# Shaping a nanobody against a Skp1-related protein

The target is a Skp1-related protein from Spirurina, possibly a single domain of it: MSETEVTQSDKRSINLLTIDGVKIRVDMDVISQSKTIRNMLTDLLIDQVDDSQPAFDLPIQLPASTMKKVLEWCEHQVHLEPNMIDSEEQKSWKNSFLNLPDCNQLFELVQAANYLDVGDLLSAGCKTIAALIKGKSVEELREFFHIENDFTPEEEARVREENAWCEM

The starting binder is a nanobody of 119 residues: QVKLQESGGGLVQPGGSLRLSCASSVPILEFNTMGWYRQAPGKQRELVAGITIRDRISYADSVKGRFTISRDDAKNTVFLQMNSLTTEDTAVYYCNARPAGGDPDDAYWGQGTQVTVSS

A model of the two together, with the target as the first chain:
């Protein structure tokens, strides 16, 4: 291999420092899926830092588990070939990715996508929630949210009232 | 607002060549994917060629081997070199860009440039 090394100037990374203290190294093109992070980097002039400097630590107001899930989506999207964008394989991957065992995990992911302004993840997440709720009875929603047997009759009635759109 | 400006279209004889350019008003590194679509009269718009931020390239089967997509990040421009043109390539060619992290409905489109292959 030649020792005339091509500089890493076209391949940059940063560190995301999560609220639980985990440091996650990520390529700039992956994290550029987040408009919020792009704006942070621009405001701090970090997108102007050359490759000879250590990767910057950017504090992120998310736990590592949630941030890693967002990054999984972003990494997939960066590697997506143009002819696959509207493919059935992409639709299946999105459905599988968003098929989380606990609706609270899905809500957290959607909230994180909103905070980070990852628009395609936010849109897909909201559509997934809407589709999962639209076809369900209140009893089915209780199982979906894992709230059966944890709610008193009074709490069940309140959930029904707060989710009136679920009975439409 | 992001603007995409196509150029390089025109009238050409069968077997001829054209090079389309799409200049972006913002750095093209802000897009996950840029590419070219075309629409012939009475037909649906179809993907011709696309290139990602990671330089992954796709071509429609009908143009593979004849067309080459490339990008120049310094000029904020994507190119489509079209060789060995046939009358089947006659269409309006549109530049498309999909923003990083953007909703699929947020794709940007140019106004289109006419390519006509006729003797």
């Amino acid at each position: 291999m030649s020792e005339t090394e091509v500089t890493q100037s076209d391949k940059r990374s940063i560190n995301l420092l999560t609220i639980d203290g985990v440091k996650i190294r990520v390529d700039m093109d992956v994290i550029s899926q987040s408009k919020t992070i792009r704006n942070m980097l621009t405001d701090l002039l970090i997108d102007q830092v050359d490759d000879s400097q250590p990767a910057f630590d950017l504090p992120i107001q998310l736990p590592a588990s949630t941030m890693k899930k967002v990054l999984e989506w972003c990494e997939h999207q960066v590697h997506l070939e143009p002819n696959m964008i509207d493919s059935e394989e992409q639709k299946s991957w999105k459905n599988s990715f968003l098929n989380l065992p606990d609706c609270n995990q899905l809500f957290e992911l959607v909230q994180a996508a909103n905070y980070l302004d990852v628009g395609d993840l936010l849109s897909a997440g909201c559509k997934t929630i809407a589709a999962l709720i639209k076809g369900k009875s209140v009893e089915e929603l209780r199982e979906f949210f894992h709230i059966e047997n944890d709610f008193t009759p009074e709490e069940e009635a309140r959930v029904r009232e707060e989710n009136a759109w679920c009975e439409m | 607002q992001v603007k995409l400006q196509e150029s390089g279209g025109g009238l050409v004889q069968p077997g001829g060549s054209l090079r389309l350019s799409c200049a972006s008003s913002v750095p093209i590194l802000e897009f996950n994917t840029m590419g070219w679509y075309r629409q012939a009269p009475g037909k649906q718009r179809e993907l011709v060629a696309g290139i990602t931020i990671r330089d992954r390239i796709s071509y429609a089967d009908s143009v593979k081997g004849r067309f080459t997509i490339s990008r120049d990040d310094a000029k904020n421009t994507v190119f489509l070199q079209m060789n060995s043109l046939t009358t089947e390539d006659t269409a309006v060619y549109y530049c498309n860009a999909r923003p990083a992290g953007g909703d699929p409905d947020d794709a940007y489109w140019g106004q289109g440039t006419q390519v006509t292959v006729s003797s």

Residues are numbered sequentially along each chain, not by an antibody scheme. All structures and effects on binding described here come from computation rather than experiment.

The site is largely helical, with an adjoining loop. The binder's second recognition loop, CDR2, meets the target's acidic Asp27 and Asp29 and the stretch from Val78 to Asn83. CDR1 and CDR3 both reach target Gln33 and Ile85, and CDR3 extends to target Gly119, Asp120 and Ser123. Each design is compared with its parent, the best design up to that point.

## CDR2 and CDR1 near target His79 and Gln33

At first look, the binder edit Arg56→Ile seems to help predicted binding. Arginine lies against target His79 and hydrogen-bonds to its backbone, whereas isoleucine gives up that bond and rests on both His79 and Glu81. Packing along this stretch may matter more than the hydrogen bond. Ile56 is carried forward.

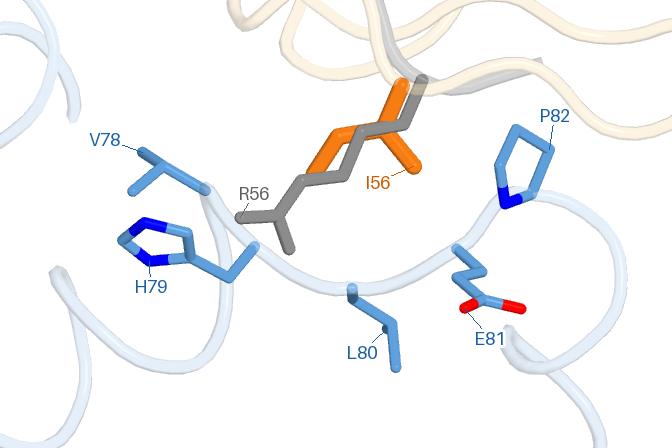
Arg56→Ile beside target His79 and Glu81, with the old side chain in gray, the new one in orange and target residues in blue. Each close-up shows one of several predicted models, with close polar atoms joined by dashes; a bond that most other predictions lack is treated as absent in the text.

Asn32→Leu reads as a gain for modelled binding. A hydrogen bond to target Gln33 gives way to packing against the same residue. Exposed hydrogen bonds compete with water, so a nonpolar contact may be worth more here. Leu32 joins the parent.

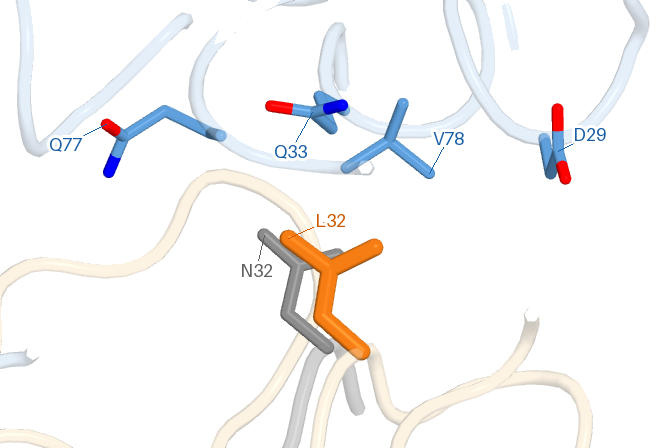
Asn32→Leu among target Asp29, Gln33, Gln77 and Val78.

With Thr33→Val present, the binder's hold is expected to stay about the same. These similarly shaped side chains both sit against target Pro82 and Ile85, which suggests that the hydroxyl contributes little. The parent keeps Thr33.

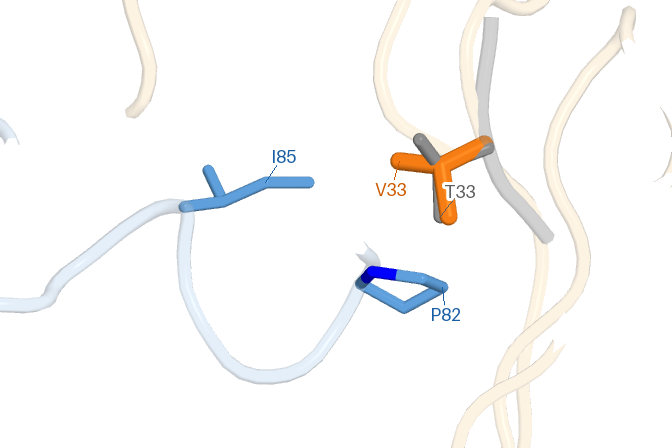
Thr33→Val next to target Pro82 and Ile85.

The binder bearing Glu30→Ser is predicted to engage the target about as tightly as the parent does. Neither residue makes a lasting contact, so the lost charge probably matters little to the interface. Glu30 stays.

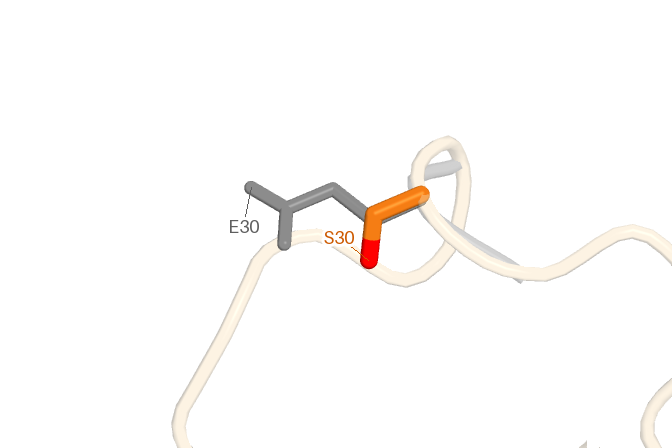
Glu30→Ser, with no target residue near enough to be drawn.

## CDR2 and CDR3 around target Asp29 and Pro82

Ile56→Thr/Ala100→Phe sends predicted affinity sharply down. Thr56 still touches target Glu81 but loses His79. In CDR3, Ala100 contacts target Gln33 and makes a backbone hydrogen bond to Arg38; phenylalanine loses that bond and spreads over Asp29, Ser32 and Gln33. Binder Ser58 also loses its bond to the backbone of target Asn83. This design alone cannot apportion the damage, and neither edit is kept.

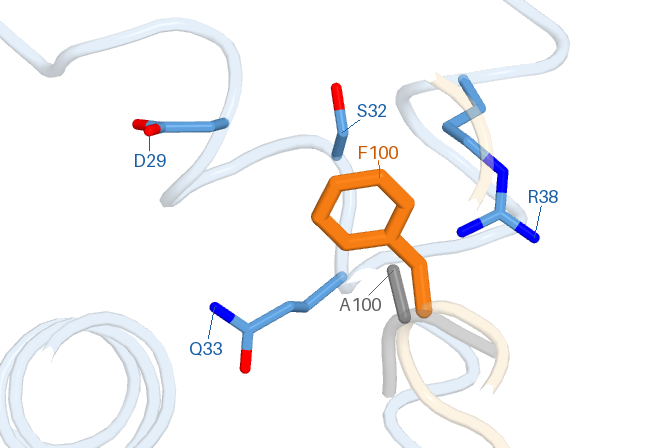
Ala100→Phe with target Asp29, Ser32, Gln33 and Arg38.

Ile53→Val is a probable wash in the model. Isoleucine only grazes target Asp29 and Val78, while valine settles against Asp29. Either branched side chain appears adequate, and Ile53 remains.

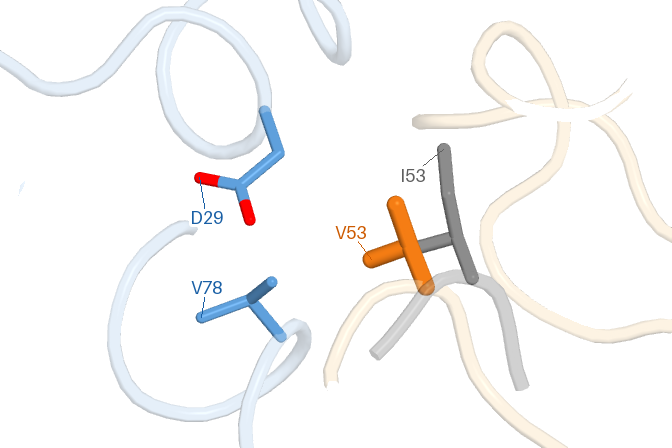
Ile53→Val near target Asp29 and Val78.

Ser58→Val/Pro104→Leu appears to hurt predicted binding badly. Serine lies against target Pro82 and Asn83 and hydrogen-bonds to both the side chain and the backbone of Asn83. Valine covers target Glu81 through Asn83 but has no hydroxyl to make those bonds. Leu104 trades a faint contact with target Asp120 for packing on Ile85, and binder Thr33 comes away from target Pro82. The lost hydrogen bonds are a plausible cause, although the paired edits leave that open. Both are discarded.

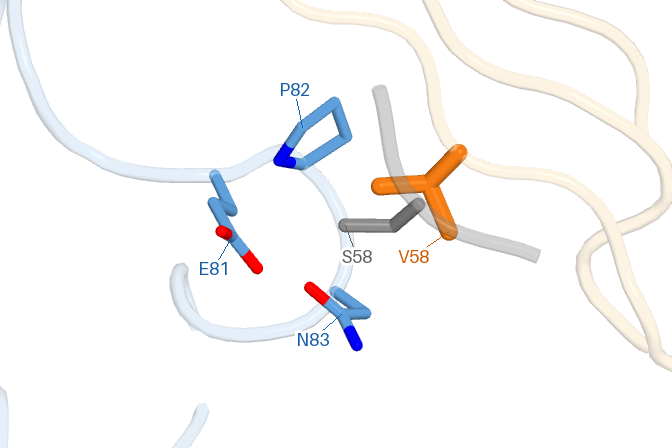
Ser58→Val against target Glu81, Pro82 and Asn83.

Gly50→Ser/Arg54→Thr amounts to a large loss for computed binding. In the parent, Arg54 forms salt bridges with target Asp27 and Asp29, leans on Val78 and hydrogen-bonds to His79, despite the like charge of target Lys11 nearby. Gly50 just brushes target Pro82. The variant cannot be placed reliably, so its contacts are unknown. Removing the positive charge from an acidic patch is a likely explanation, but crowding at position 50 may contribute. The parent stands.

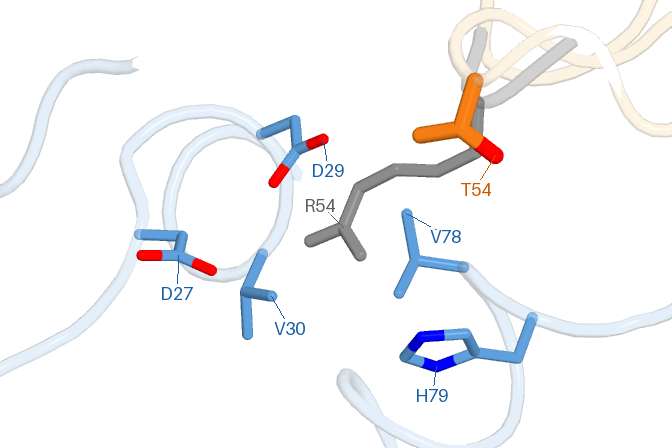
Arg54→Thr laid onto the parent's pose, near target Asp27, Asp29, Val78 and His79.

## CDR1 and CDR3 near target Ile85 and Asp120

When Thr33→Met/Gly102→Pro is present, the binder's hold is expected to loosen greatly. Met33 still meets target Pro82 and Ile85, while Pro102 loses glycine's light touch on target Asp120. The whole binder shifts, parting its Ala100 from target Gln33 and breaking the backbone hydrogen bond between its Gly101 and target Gly119. Either methionine's length or proline's rigid backbone could drive the movement. Neither edit is retained.

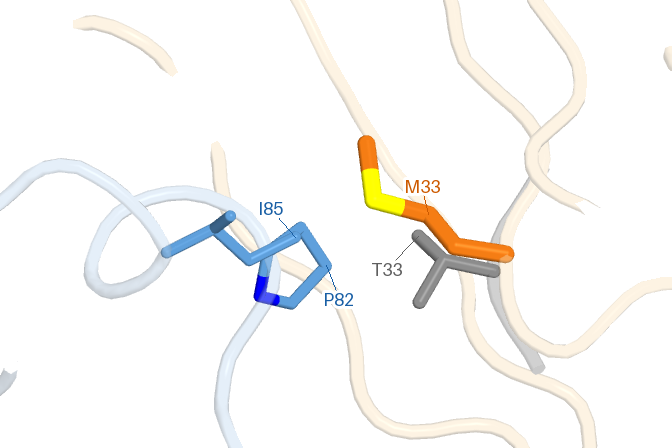
Thr33→Met beside target Pro82 and Ile85.

The binder bearing Asp103→Gly/Ala107→Asp is predicted to engage the target more tightly than the parent does. Position 103 gives up a hydrogen bond to target Ser123 and now only skims Asp120, while position 107 has no stable contact before or after. Packing is also lost between binder Leu32, Thr33 and Arg98 and target Gln33, Pro82 and Ile85, respectively. These contacts do not explain the gain. Removing a negative charge near target Asp120 might help, but neither edit is tested alone. Both are carried forward.

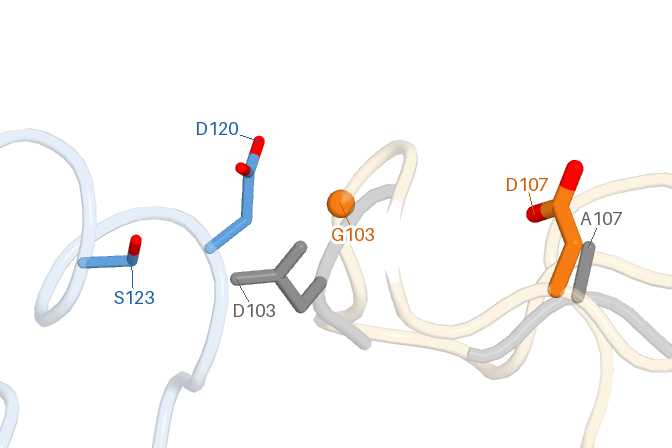
Asp103→Gly/Ala107→Asp with target Asp120 and Ser123.

## Packing against target Gln33 and the His79 to Asn83 stretch

Leu29→Trp/Thr52→Leu registers a steep fall in predicted affinity. In the parent, Leu29 scarcely reaches target Asp10, and Thr52 rests on target Pro82. Both replacements are larger, and the model finds no dependable arrangement for the complex. Crowding at either position is possible, and the pair is dropped.

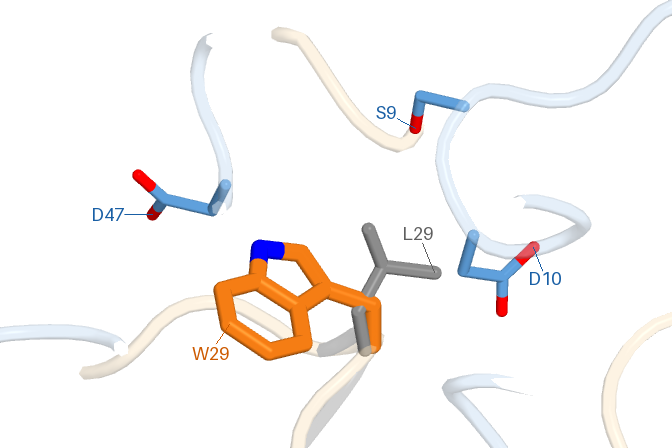
Leu29→Trp laid onto the parent's pose, near target Ser9, Asp10 and Asp47.

Ala100→Phe on its own is a probable impairment to modelled binding. Alanine touches only target Gln33, whereas the ring also covers Asp29 and Ser32. Binder Thr33 regains target Pro82, but binder Leu32 and Arg54 lose their packing on target Gln77 and Asp29, respectively. The ring seems to win its contacts at the expense of other residues, so Ala100 stays.

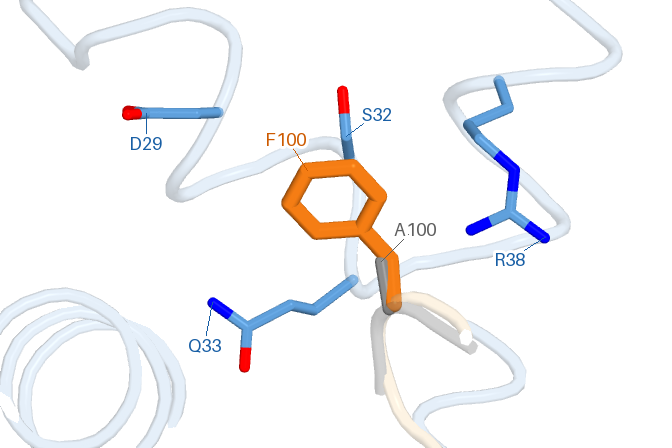
Ala100→Phe among target Asp29, Ser32, Gln33 and Arg38.

The reversal Ile56→Arg looks neutral for predicted binding. Arginine hydrogen-bonds to the side chain and backbone of target His79 in place of isoleucine's packing there, and it now also lies along Glu81. The earlier advantage of isoleucine may therefore depend on the rest of the binder. The parent keeps Ile56.

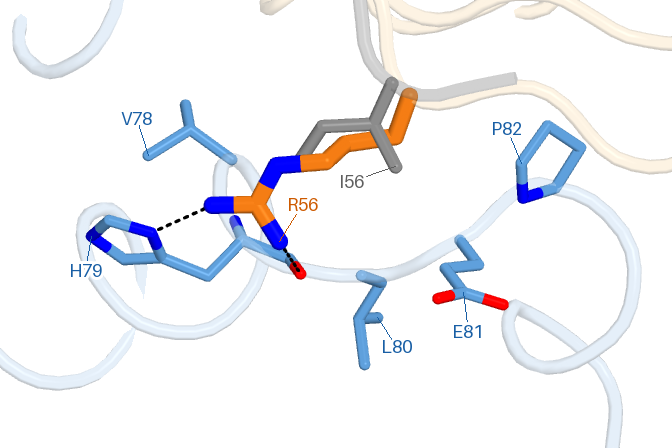
Ile56→Arg beside target His79, Leu80 and Glu81.

Leu29→Gly/Thr52→Leu counts as a large loss for computed binding. The parent's slight contact with target Asp10 and its packing on Pro82 give way to a complex too uncertain to interpret. Position 29 has now been both enlarged and shrunk with the same result, which casts suspicion on the shared Leu52 without isolating it. Neither edit is kept.

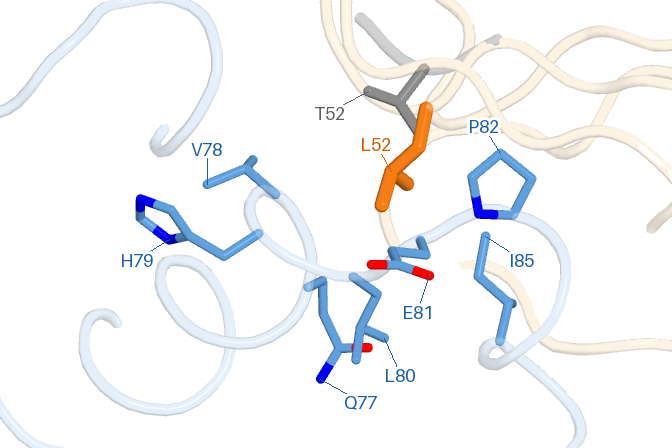
Thr52→Leu laid onto the parent's pose, near target Gln77 through Pro82 and Ile85.

With Ile56→Lys in place, the binder's grip is expected to hold about steady. Lysine lies against target His79 and Glu81 as isoleucine does, presumably through its carbon chain, and its charge brings no evident benefit. Ile56 remains.

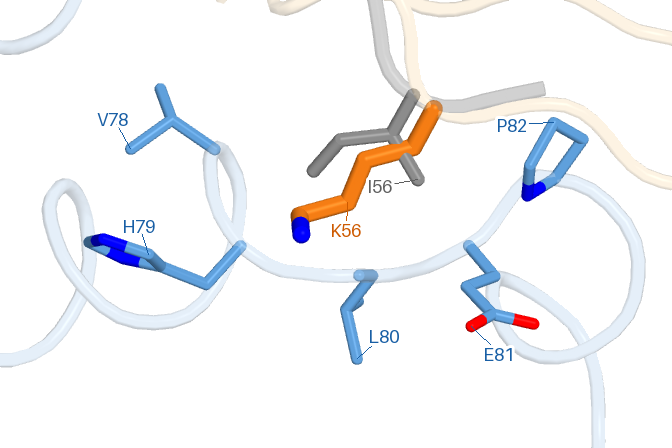
Ile56→Lys alongside target His79 and Glu81.

The binder bearing Ser58→Leu is predicted to engage the target far less tightly than the parent does. Leucine cannot reproduce serine's hydrogen bonds to target Asn83 and adds bulk beside Pro82, and no trustworthy placement emerges. This single edit, in line with the earlier design containing Val58, suggests a need for a small polar side chain. Ser58 is retained.

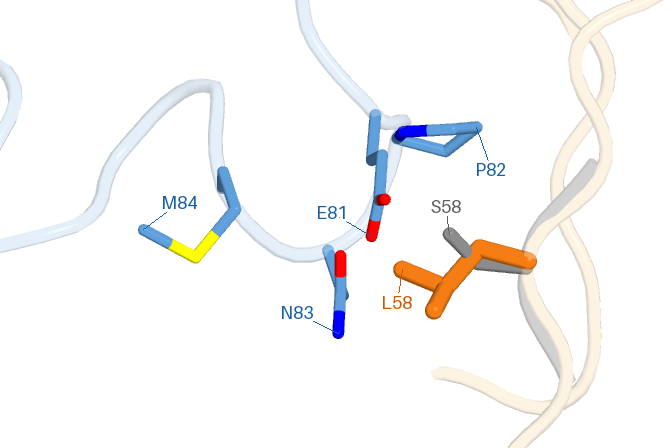
Ser58→Leu laid onto the parent's pose, near target Glu81, Pro82, Asn83 and Met84.

## The interface as a whole

The best design carries Asn32→Leu/Arg56→Ile/Asp103→Gly/Ala107→Asp. It is predicted to bind far better than the starting nanobody, and its interface is modelled with confidence.

Its sequence is: QVKLQESGGGLVQPGGSLRLSCASSVPILEFLTMGWYRQAPGKQRELVAGITIRDIISYADSVKGRFTISRDDAKNTVFLQMNSLTTEDTAVYYCNARPAGGGPDDDYWGQGTQVTVSS

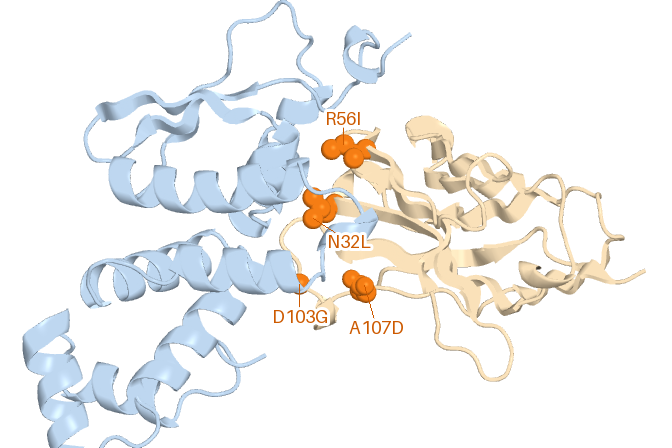
The whole final complex, with the target in pale blue, the binder in pale orange and the side chains that differ from the start as orange spheres.

The predictions favor a binder anchored through CDR2, with a positive Arg54 facing target Asp27 and Asp29, a small hydrogen-bonding Ser58 at target Asn83, and a compact Thr52 against target Pro82. Framework Leu47 adds packing on target Pro82 and Asn83. In CDR1 they favor a nonpolar Leu32, which ends up against target Gln77 and Val78. In CDR3 they favor a small Ala100 at target Gln33 and the Gly103/Asp107 pair, in a loop where Arg98 forms a salt bridge with target Asp86 and the Gly101 backbone bonds to target Gly119 and Asp120.

Some binder positions leave room for choice: isoleucine, lysine or arginine at 56 in the final background, threonine or valine at 33, isoleucine or valine at 53, and glutamate or serine at 30. The predictions argue directly against bulk at 58 and 100. On the weaker evidence of paired edits, they also discourage enlarging 52, removing the charge at 54 and placing proline at 102.